Redesigning a nanobody against a bacterial DNA polymerase beta domain-containing protein

The target is a bacterial DNA polymerase beta domain-containing protein, possibly a single domain of it, with this sequence: MKLEHYPSEKLKKEILASIAKHLSIENYRVFFFGSRVTGKNTERSDIDVGIEGPHAIPGHILMDIQDDLSELRMLYKIEVVDFAAVGEKFRSVVGSDREFITVH

The binder is a nanobody (VHH) of 112 residues, which starts as: EVQLVESGGGLVQAGGSLRLSCVASGINIANDYMAWYRQPPGNERDWVATILDDGTEYADSVKGRFTVSRDNAKNTLYLQMNSLEPEDTATYYCWDIDNEIWGQGTLVTVSS

The predicted pose of the binder on its target:
Amino acid sequence: MKLEHYPSEKLKKEILASIAKHLSIENYRVFFFGSRVTGKNTERSDIDVGIEGPHAIPGHILMDIQDDLSELRMLYKIEVVDFAAVGEKFRSVVGSDREFITVH
Amino acid sequence: EVQLVESGGGLVQAGGSLRLSCVASGINIANDYMAWYRQPPGNERDWVATILDDGTEYADSVKGRFTVSRDNAKNTLYLQMNSLEPEDTATYYCWDIDNEIWGQGTLVTVSS
């Protein structure tokens, strides 16, 4: 994924560390998607992060994850999407345009 | 071979203390993001504490009682657990976030 003003390996660790505070991370896949993965981004584009597990994430947990990621010291806005809670059409549009952060 | 091995678990009475160790081999953990998790019987793994390059974070349920640290010369992560309560009973795991490697776990049982 394209990222102009922040180390991508550091961002991956920070995302994993933040999500892992709220979820049993071994049960979830975490990935980048959206314009920064497809290359259709601008420098002002959000960073889109998908989380996919066996069940929908409770809304308050998803909000806590979003809040933690908003505390990172960077110029970008990170948007978190629970892929277990979105419809099949959304998943189909994203397709294979995912860059996995998790290795499991 | 890369692995993390936890030790120091056991049976302790409420109010007691234990120190857990997580020894890494095959990798150097000195600059890695590392975490402790616990899995109470019949439940999912819950986050306990994280050590970052610039600090530490704790779950609310353990804050002020547990301390994470590392000894780079021994390639070892520690969890000091004080004022233990029965709800601290769990299998404790260390996790190397950078390499996504889990240890096998060490059982802590806190009796009332």

Residues are numbered sequentially along each chain, without an antibody numbering scheme. All the structures and binding outcomes described here are computed, and none has been measured.

The site on the target includes a helical stretch carrying K13, E14, L16, A17, A20 and K21, the neighbouring residues L23 to N27, and loop residues R73 and I101 to V103. It offers both charged side chains and patches of nonpolar surface.

In the starting model, the nanobody's Y33, in CDR1, rests against target K13 and E14, while E57 in CDR2 forms a salt bridge with target K21. From CDR3, W95 and I97 cover the target's L16, A17, A20 and I25, D98 pairs with its K13, and E100 reaches its C-terminal end. Framework residues Y37, E44, R45, W47 and W102 also take part. Each round makes one or two substitutions in the baseline, the best design so far, and compares the result with it.

Round 1 tries Y33→D in CDR1, and computed binding goes down sharply. The tyrosine lies against target K13 and E14, whose side chains have nonpolar stems beneath their charged tips. Aspartate is too short to cover the same surface and brings a negative charge near E14, either of which could account for the loss. The variant has no reliable modelled pose, so this reasoning rests on the contacts of the residue it replaces, as it will wherever a pose is uncertain.

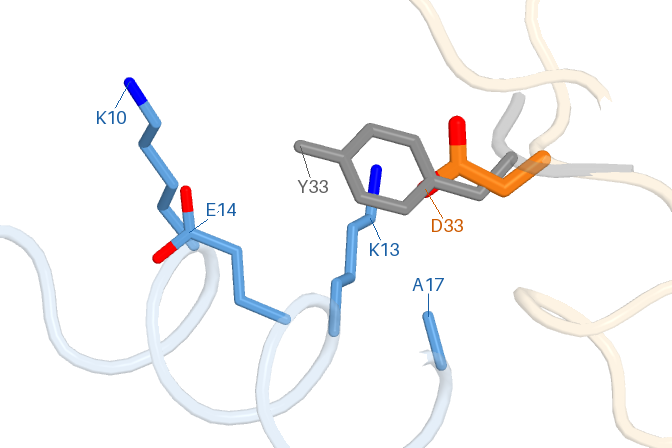
Y33→D beside target K10, K13, E14 and A17, with the old side chain in gray, the new one in orange and the target's residues in blue. The close-ups each come from a single predicted structure, whose polar contacts are dashed; the discussion ignores those that don't recur across predictions.

Round 2 makes D98→Q in CDR3, and the predicted effect is strongly negative. The aspartate both touches target K13 and forms a salt bridge with it. Glutamine can make hydrogen bonds, but it is longer and has no charge to pair with a lysine. The model cannot place this variant with confidence, and the missing ion pair is a likely cause.

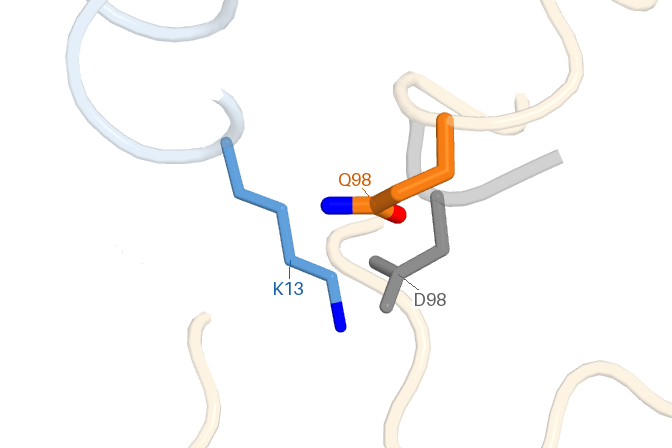
D98→Q shown with target K13.

Round 3 tests D98→S. Predicted affinity falls, though less steeply than with glutamine, and the pose is again uncertain. Serine is small and polar, so it should be easy to accommodate, but it cannot form the salt bridge with target K13. Two neutral residues of different sizes have now lost ground here, which suggests that the charge matters.

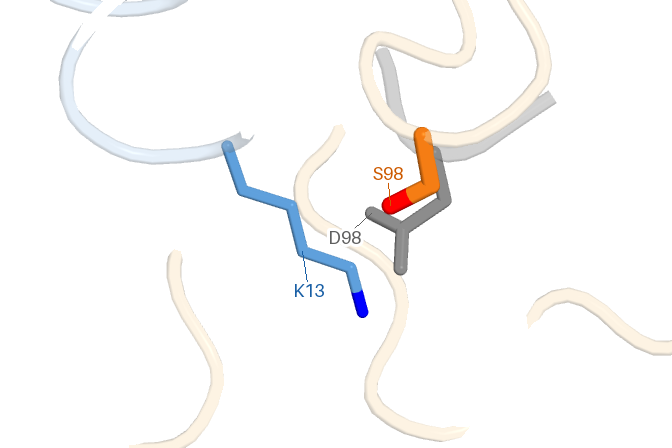
D98→S next to the target's K13.

In round 4, Y33→K is predicted to impair binding, by a smaller margin than Y33→D. A lysine might in principle pair with target E14, but it would also sit near the positive K13, and its flexible chain lacks the flat face of a ring. No dependable pose emerges. With both charges faring worse than tyrosine, this spot seems to call for packing more than for an ion pair.

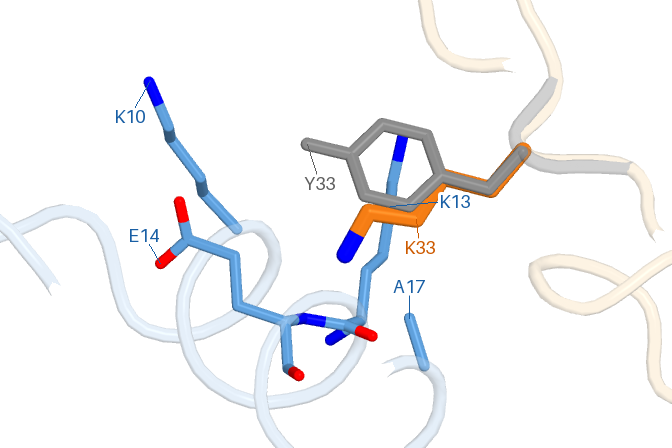
Y33→K, with the variant laid onto the earlier design's pose, among target K10, K13, E14 and A17.

Round 5 introduces W95→Y in CDR3, and the nanobody is much less likely to bind, by the model. The tryptophan sits on target A20 and I25, a nonpolar patch. Tyrosine is still aromatic, but it has a smaller ring system and a hydroxyl that needs a partner if buried. The variant has no convincing pose, and a plausible reading is that the patch needs the full breadth of tryptophan.

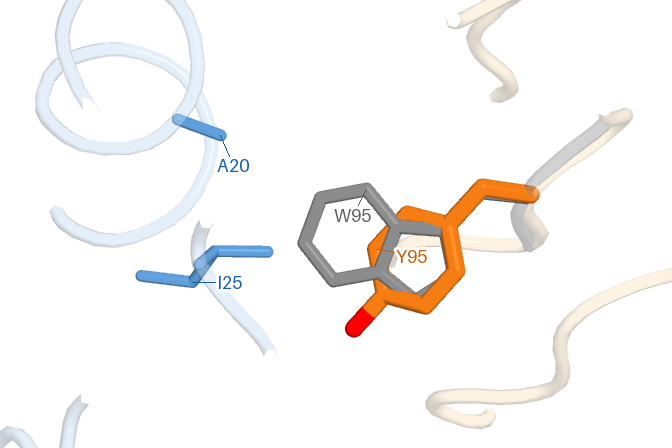
W95→Y superimposed on the earlier design's pose, with target A20 and I25.

Round 6 combines Y33→F in CDR1 with L52→K in CDR2, and computed binding goes up. Phenylalanine keeps the contacts that tyrosine made with target K13 and E14, so the ring can do that job without its hydroxyl. L52 only grazed target A17, and the lysine replacing it makes no lasting contact with the target. Elsewhere, the nanobody's D53 gains a salt bridge with target K10, while its E100 loses a hydrogen bond to target H104.

The new salt bridge may contribute to the gain, but since the two substitutions arrive together, neither can be given the credit. Both are carried forward, and the design with F33 and K52 becomes the baseline.

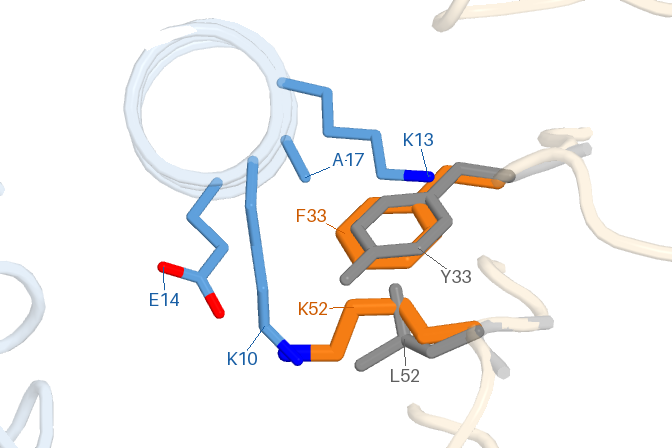
Y33→F and L52→K, drawn with target K10, K13, E14 and A17.

Round 7 makes E57→Q in CDR2, and predicted affinity falls steeply. The glutamate lies against target K21 and forms a salt bridge with it. Glutamine has almost the same size and shape, so this is a fairly clean test of charge. The model no longer settles on a pose, which suggests that the ion pair with K21 helps hold the nanobody in place.

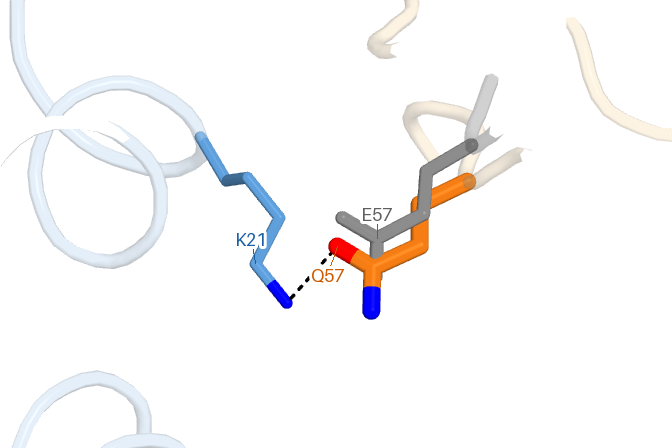
E57→Q alongside target K21.

Round 8 pairs D98→P with E100→W, both in CDR3, and the predicted effect is negative and large. Proline still touches target K13 but cannot form the salt bridge. In the baseline, E100 contacts target L16, T102 and V103 and hydrogen bonds to the backbone of V103. Tryptophan keeps T102 and V103 and spreads onto I25, E26 and H104, but gives up L16 and the hydrogen bond. The nanobody's own W102 also loses its contact with target I25, perhaps displaced by the new ring.

The damage cannot be divided between the two substitutions. Still, the round shows that a bulky residue can reach more of the target while the design as a whole gets worse.

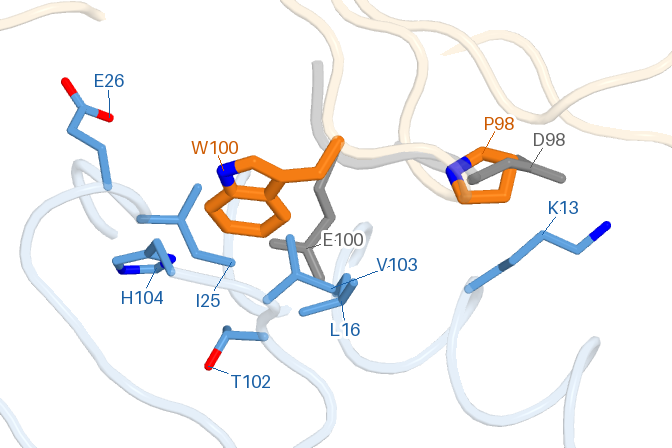
D98→P and E100→W with target K13, L16, I25, E26, T102, V103 and H104.

Round 9 changes two neighbours in CDR2, K52→I and D53→T, and computed binding drops a long way. K52 has no stable contact to lose, whereas D53 forms the salt bridge with target K10, which threonine cannot make. That is a tempting explanation, but the pose is unreliable and this pair alone cannot show which substitution is responsible.

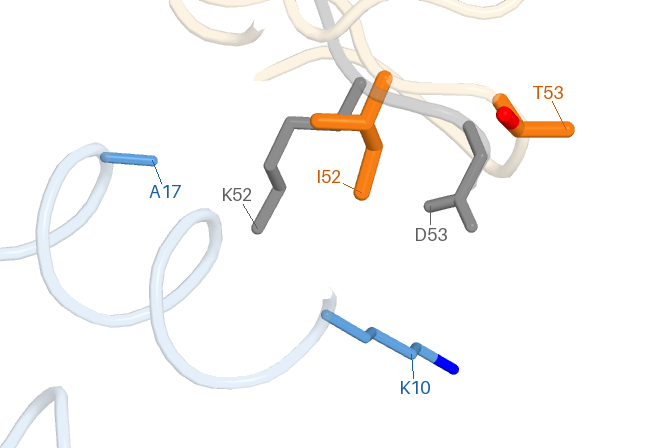
K52→I and D53→T shown with target K10 and A17.

Round 10 applies K52→I by itself, which is predicted to impair binding severely. The model again fails to find a firm pose, even with D53 present, so the previous result need not have come from losing the aspartate. The contacts do not explain this outcome, because K52 does not consistently touch the target.

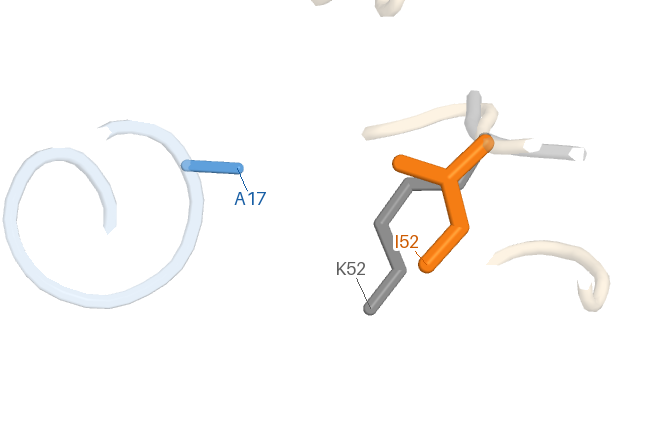
K52→I near target A17.

With K52→V in round 11, the design is far less likely to bind, by the model, and its placement is uncertain. Valine, like isoleucine, is nonpolar and branches close to the backbone. Such residues may disturb the shape of CDR2, or the lysine's charge may help indirectly, but both ideas are conjecture. A residue with no direct contact is not necessarily free to change.

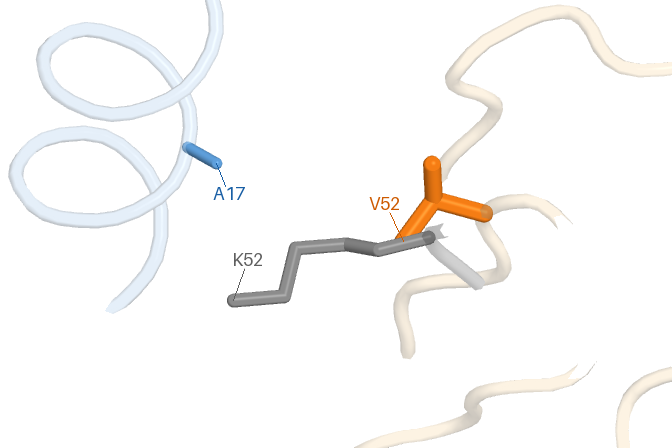
K52→V, also drawn with target A17.

Round 12 joins F33→I in CDR1 to D98→A in CDR3, and predicted affinity falls heavily, leaving no trustworthy pose. Both original residues touch target K13. Isoleucine keeps position 33 nonpolar but removes the ring that lies on K13 and E14, and alanine removes the salt bridge. Given the earlier losses at position 98, the alanine might be enough, so this round cannot judge isoleucine separately.

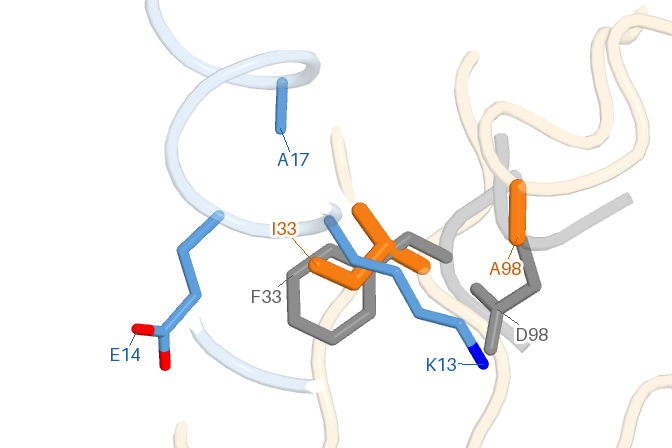
F33→I and D98→A beside target K13, E14 and A17.

Round 13 tries E57→G, and computed binding goes down by a wide margin. Glycine removes both the packing and the salt bridge with target K21, and may loosen the backbone as well. The model cannot dock the variant convincingly. Since glutamine also fares badly while keeping the bulk, the lost charge is the simplest explanation for both results.

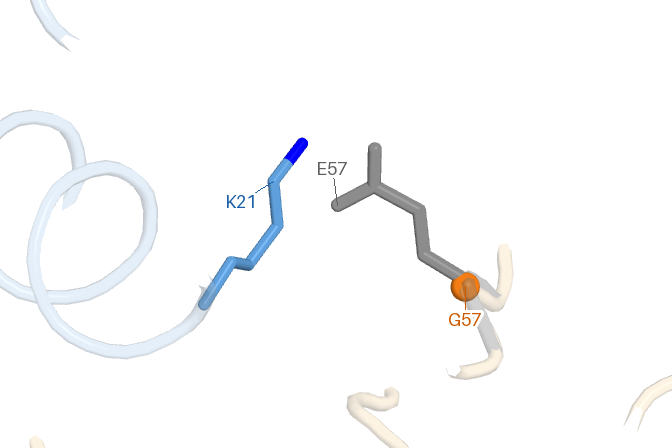
E57→G placed on the earlier design's pose, with target K21.

In round 14, G55→S in CDR2 and E100→Q in CDR3 together have a strongly negative predicted effect. G55 makes no persistent contact with the target, although glycine can adopt backbone shapes that are difficult for other residues. E100 lies on target L16, T102 and V103 and hydrogen bonds to the V103 backbone, and glutamine keeps its length while removing its charge. Without a reliable pose, this round alone cannot assign the loss to either change.

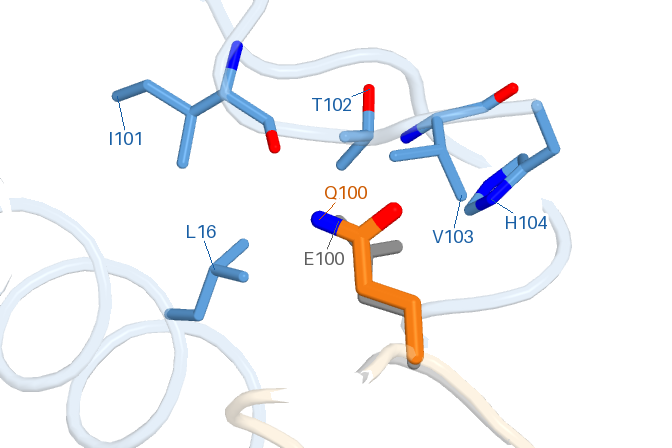
E100→Q, with the variant overlaid on the earlier design's pose, among target L16, I101, T102, V103 and H104.

Round 15 combines E57→K with E100→Q, and the nanobody becomes much less likely to bind, by the model. The pose is poorly defined. Lysine at position 57 would put a positive charge where glutamate paired with target K21, turning attraction into probable repulsion. That fits the other substitutions at 57, though the share due to Q100 is not separated here.

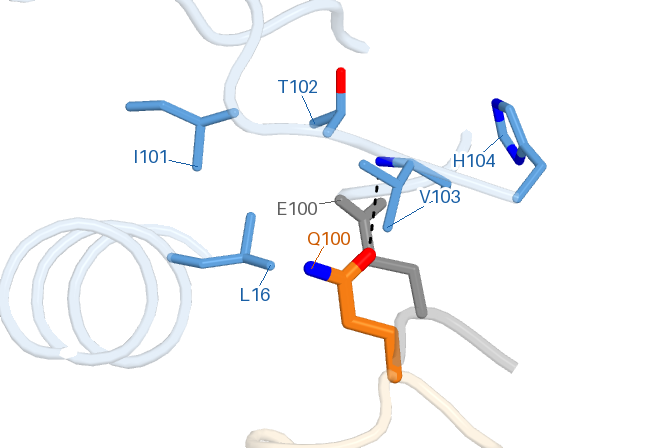
E100→Q with target L16, I101, T102, V103 and H104.

Round 16 makes N31→G in CDR1 and D53→K in CDR2, and predicted affinity falls a great deal. N31 only brushes target K13, so glycine gives up little direct contact, though it may make the loop more flexible. Lysine at 53 replaces the partner of target K10 with a like charge. The reversal is the more obvious suspect, but the model offers no secure pose and neither change is tested alone.

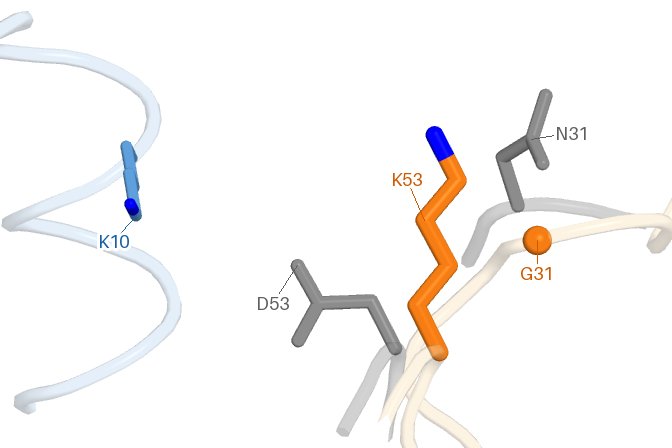
N31→G and D53→K shown with target K10.

Round 17 tests E100→Q alone, and it is predicted to improve binding. Glutamine keeps the packing on target L16, T102 and V103 and the hydrogen bond to the V103 backbone, and adds a hydrogen bond to the backbone of target I101. A glutamate side chain normally only accepts hydrogen bonds, whereas an amide can also donate them, which probably suits an exposed stretch of backbone. The glutamate also had no salt bridge to give up.

Q100 joins F33 and K52 in the baseline. The result also suggests that the losses in rounds 14 and 15 came from G55→S and E57→K, alone or through their combination with Q100. A helpful substitution can be hidden by its companion.

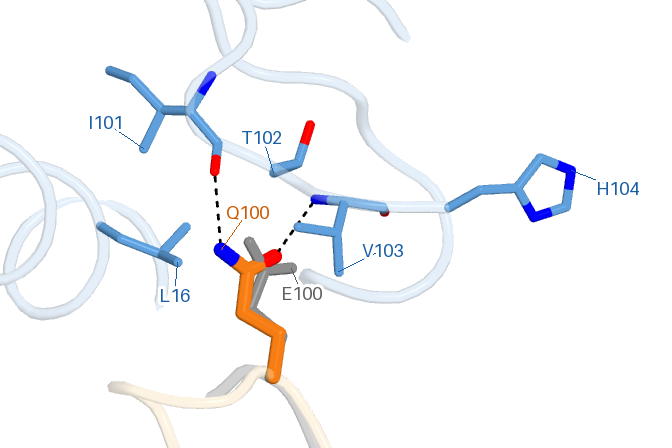
E100→Q as a single substitution, with target L16, I101, T102, V103 and H104.

Round 18 makes I97→V and D98→S in CDR3, and computed binding goes down substantially. In the baseline, I97 rests on target K13, L16 and A17. The shorter valine keeps L16 and A17 but no longer reaches K13, and serine touches K13 without forming a salt bridge. Both changes thus appear to loosen the hold on the same lysine. D98→S was already unfavorable alone in round 3, so the cost of valine itself is unknown.

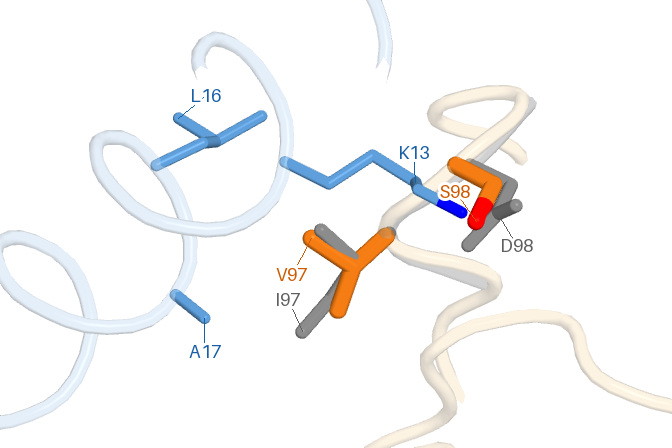
I97→V and D98→S against target K13, L16 and A17.

The best design overall is the one from round 17, carrying Y33→F, L52→K and E100→Q. Its predicted binding is much better than that of the starting nanobody, although the modelled interface is only moderately certain. Its sequence is: EVQLVESGGGLVQAGGSLRLSCVASGINIANDFMAWYRQPPGNERDWVATIKDDGTEYADSVKGRFTVSRDNAKNTLYLQMNSLEPEDTATYYCWDIDNQIWGQGTLVTVSS

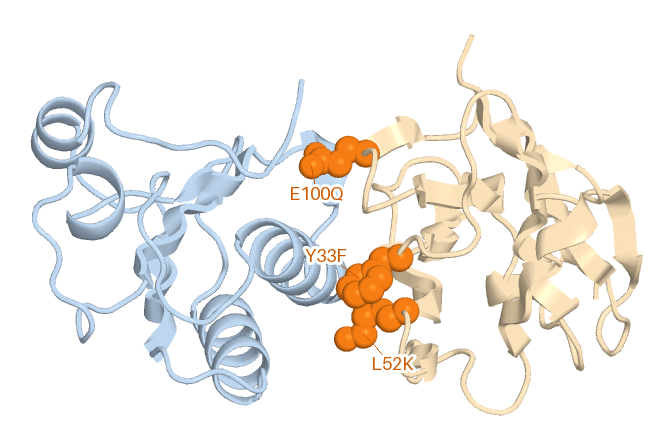
The whole final complex, with the target in pale blue, the nanobody in pale orange and the side chains that differ from the start as orange spheres.

For this target, the predictions favor acidic side chains opposite its lysines, with the nanobody's D98 facing K13 and E57 facing K21. Every variant that removes either charge has lower predicted affinity. D53 is also worth keeping, on weaker evidence: it is never changed alone, and its salt bridge with target K10 is not among the final design's main contacts.

Between these charges, the predictions favor broad nonpolar packing. That means an aromatic ring at position 33 over target K13 and E14, tryptophan at 95 over L16, A20 and I25, and probably isoleucine at 97 over K13, L16 and A17. At position 100 they favor glutamine, whose neutral amide can hydrogen bond to the backbone of target I101 and V103. Framework residues Y37, E44, R45, W47 and W102 complete the modelled interface, including a salt bridge from R45 to target E26, but none of them is varied.

The changes to avoid, by these predictions, are a charge at position 33, a smaller ring at 95, loss of the acid at 57 or 98, and isoleucine or valine in place of K52. G55 is also best left alone, since CDR2 appears sensitive even where it makes no steady contact with the target.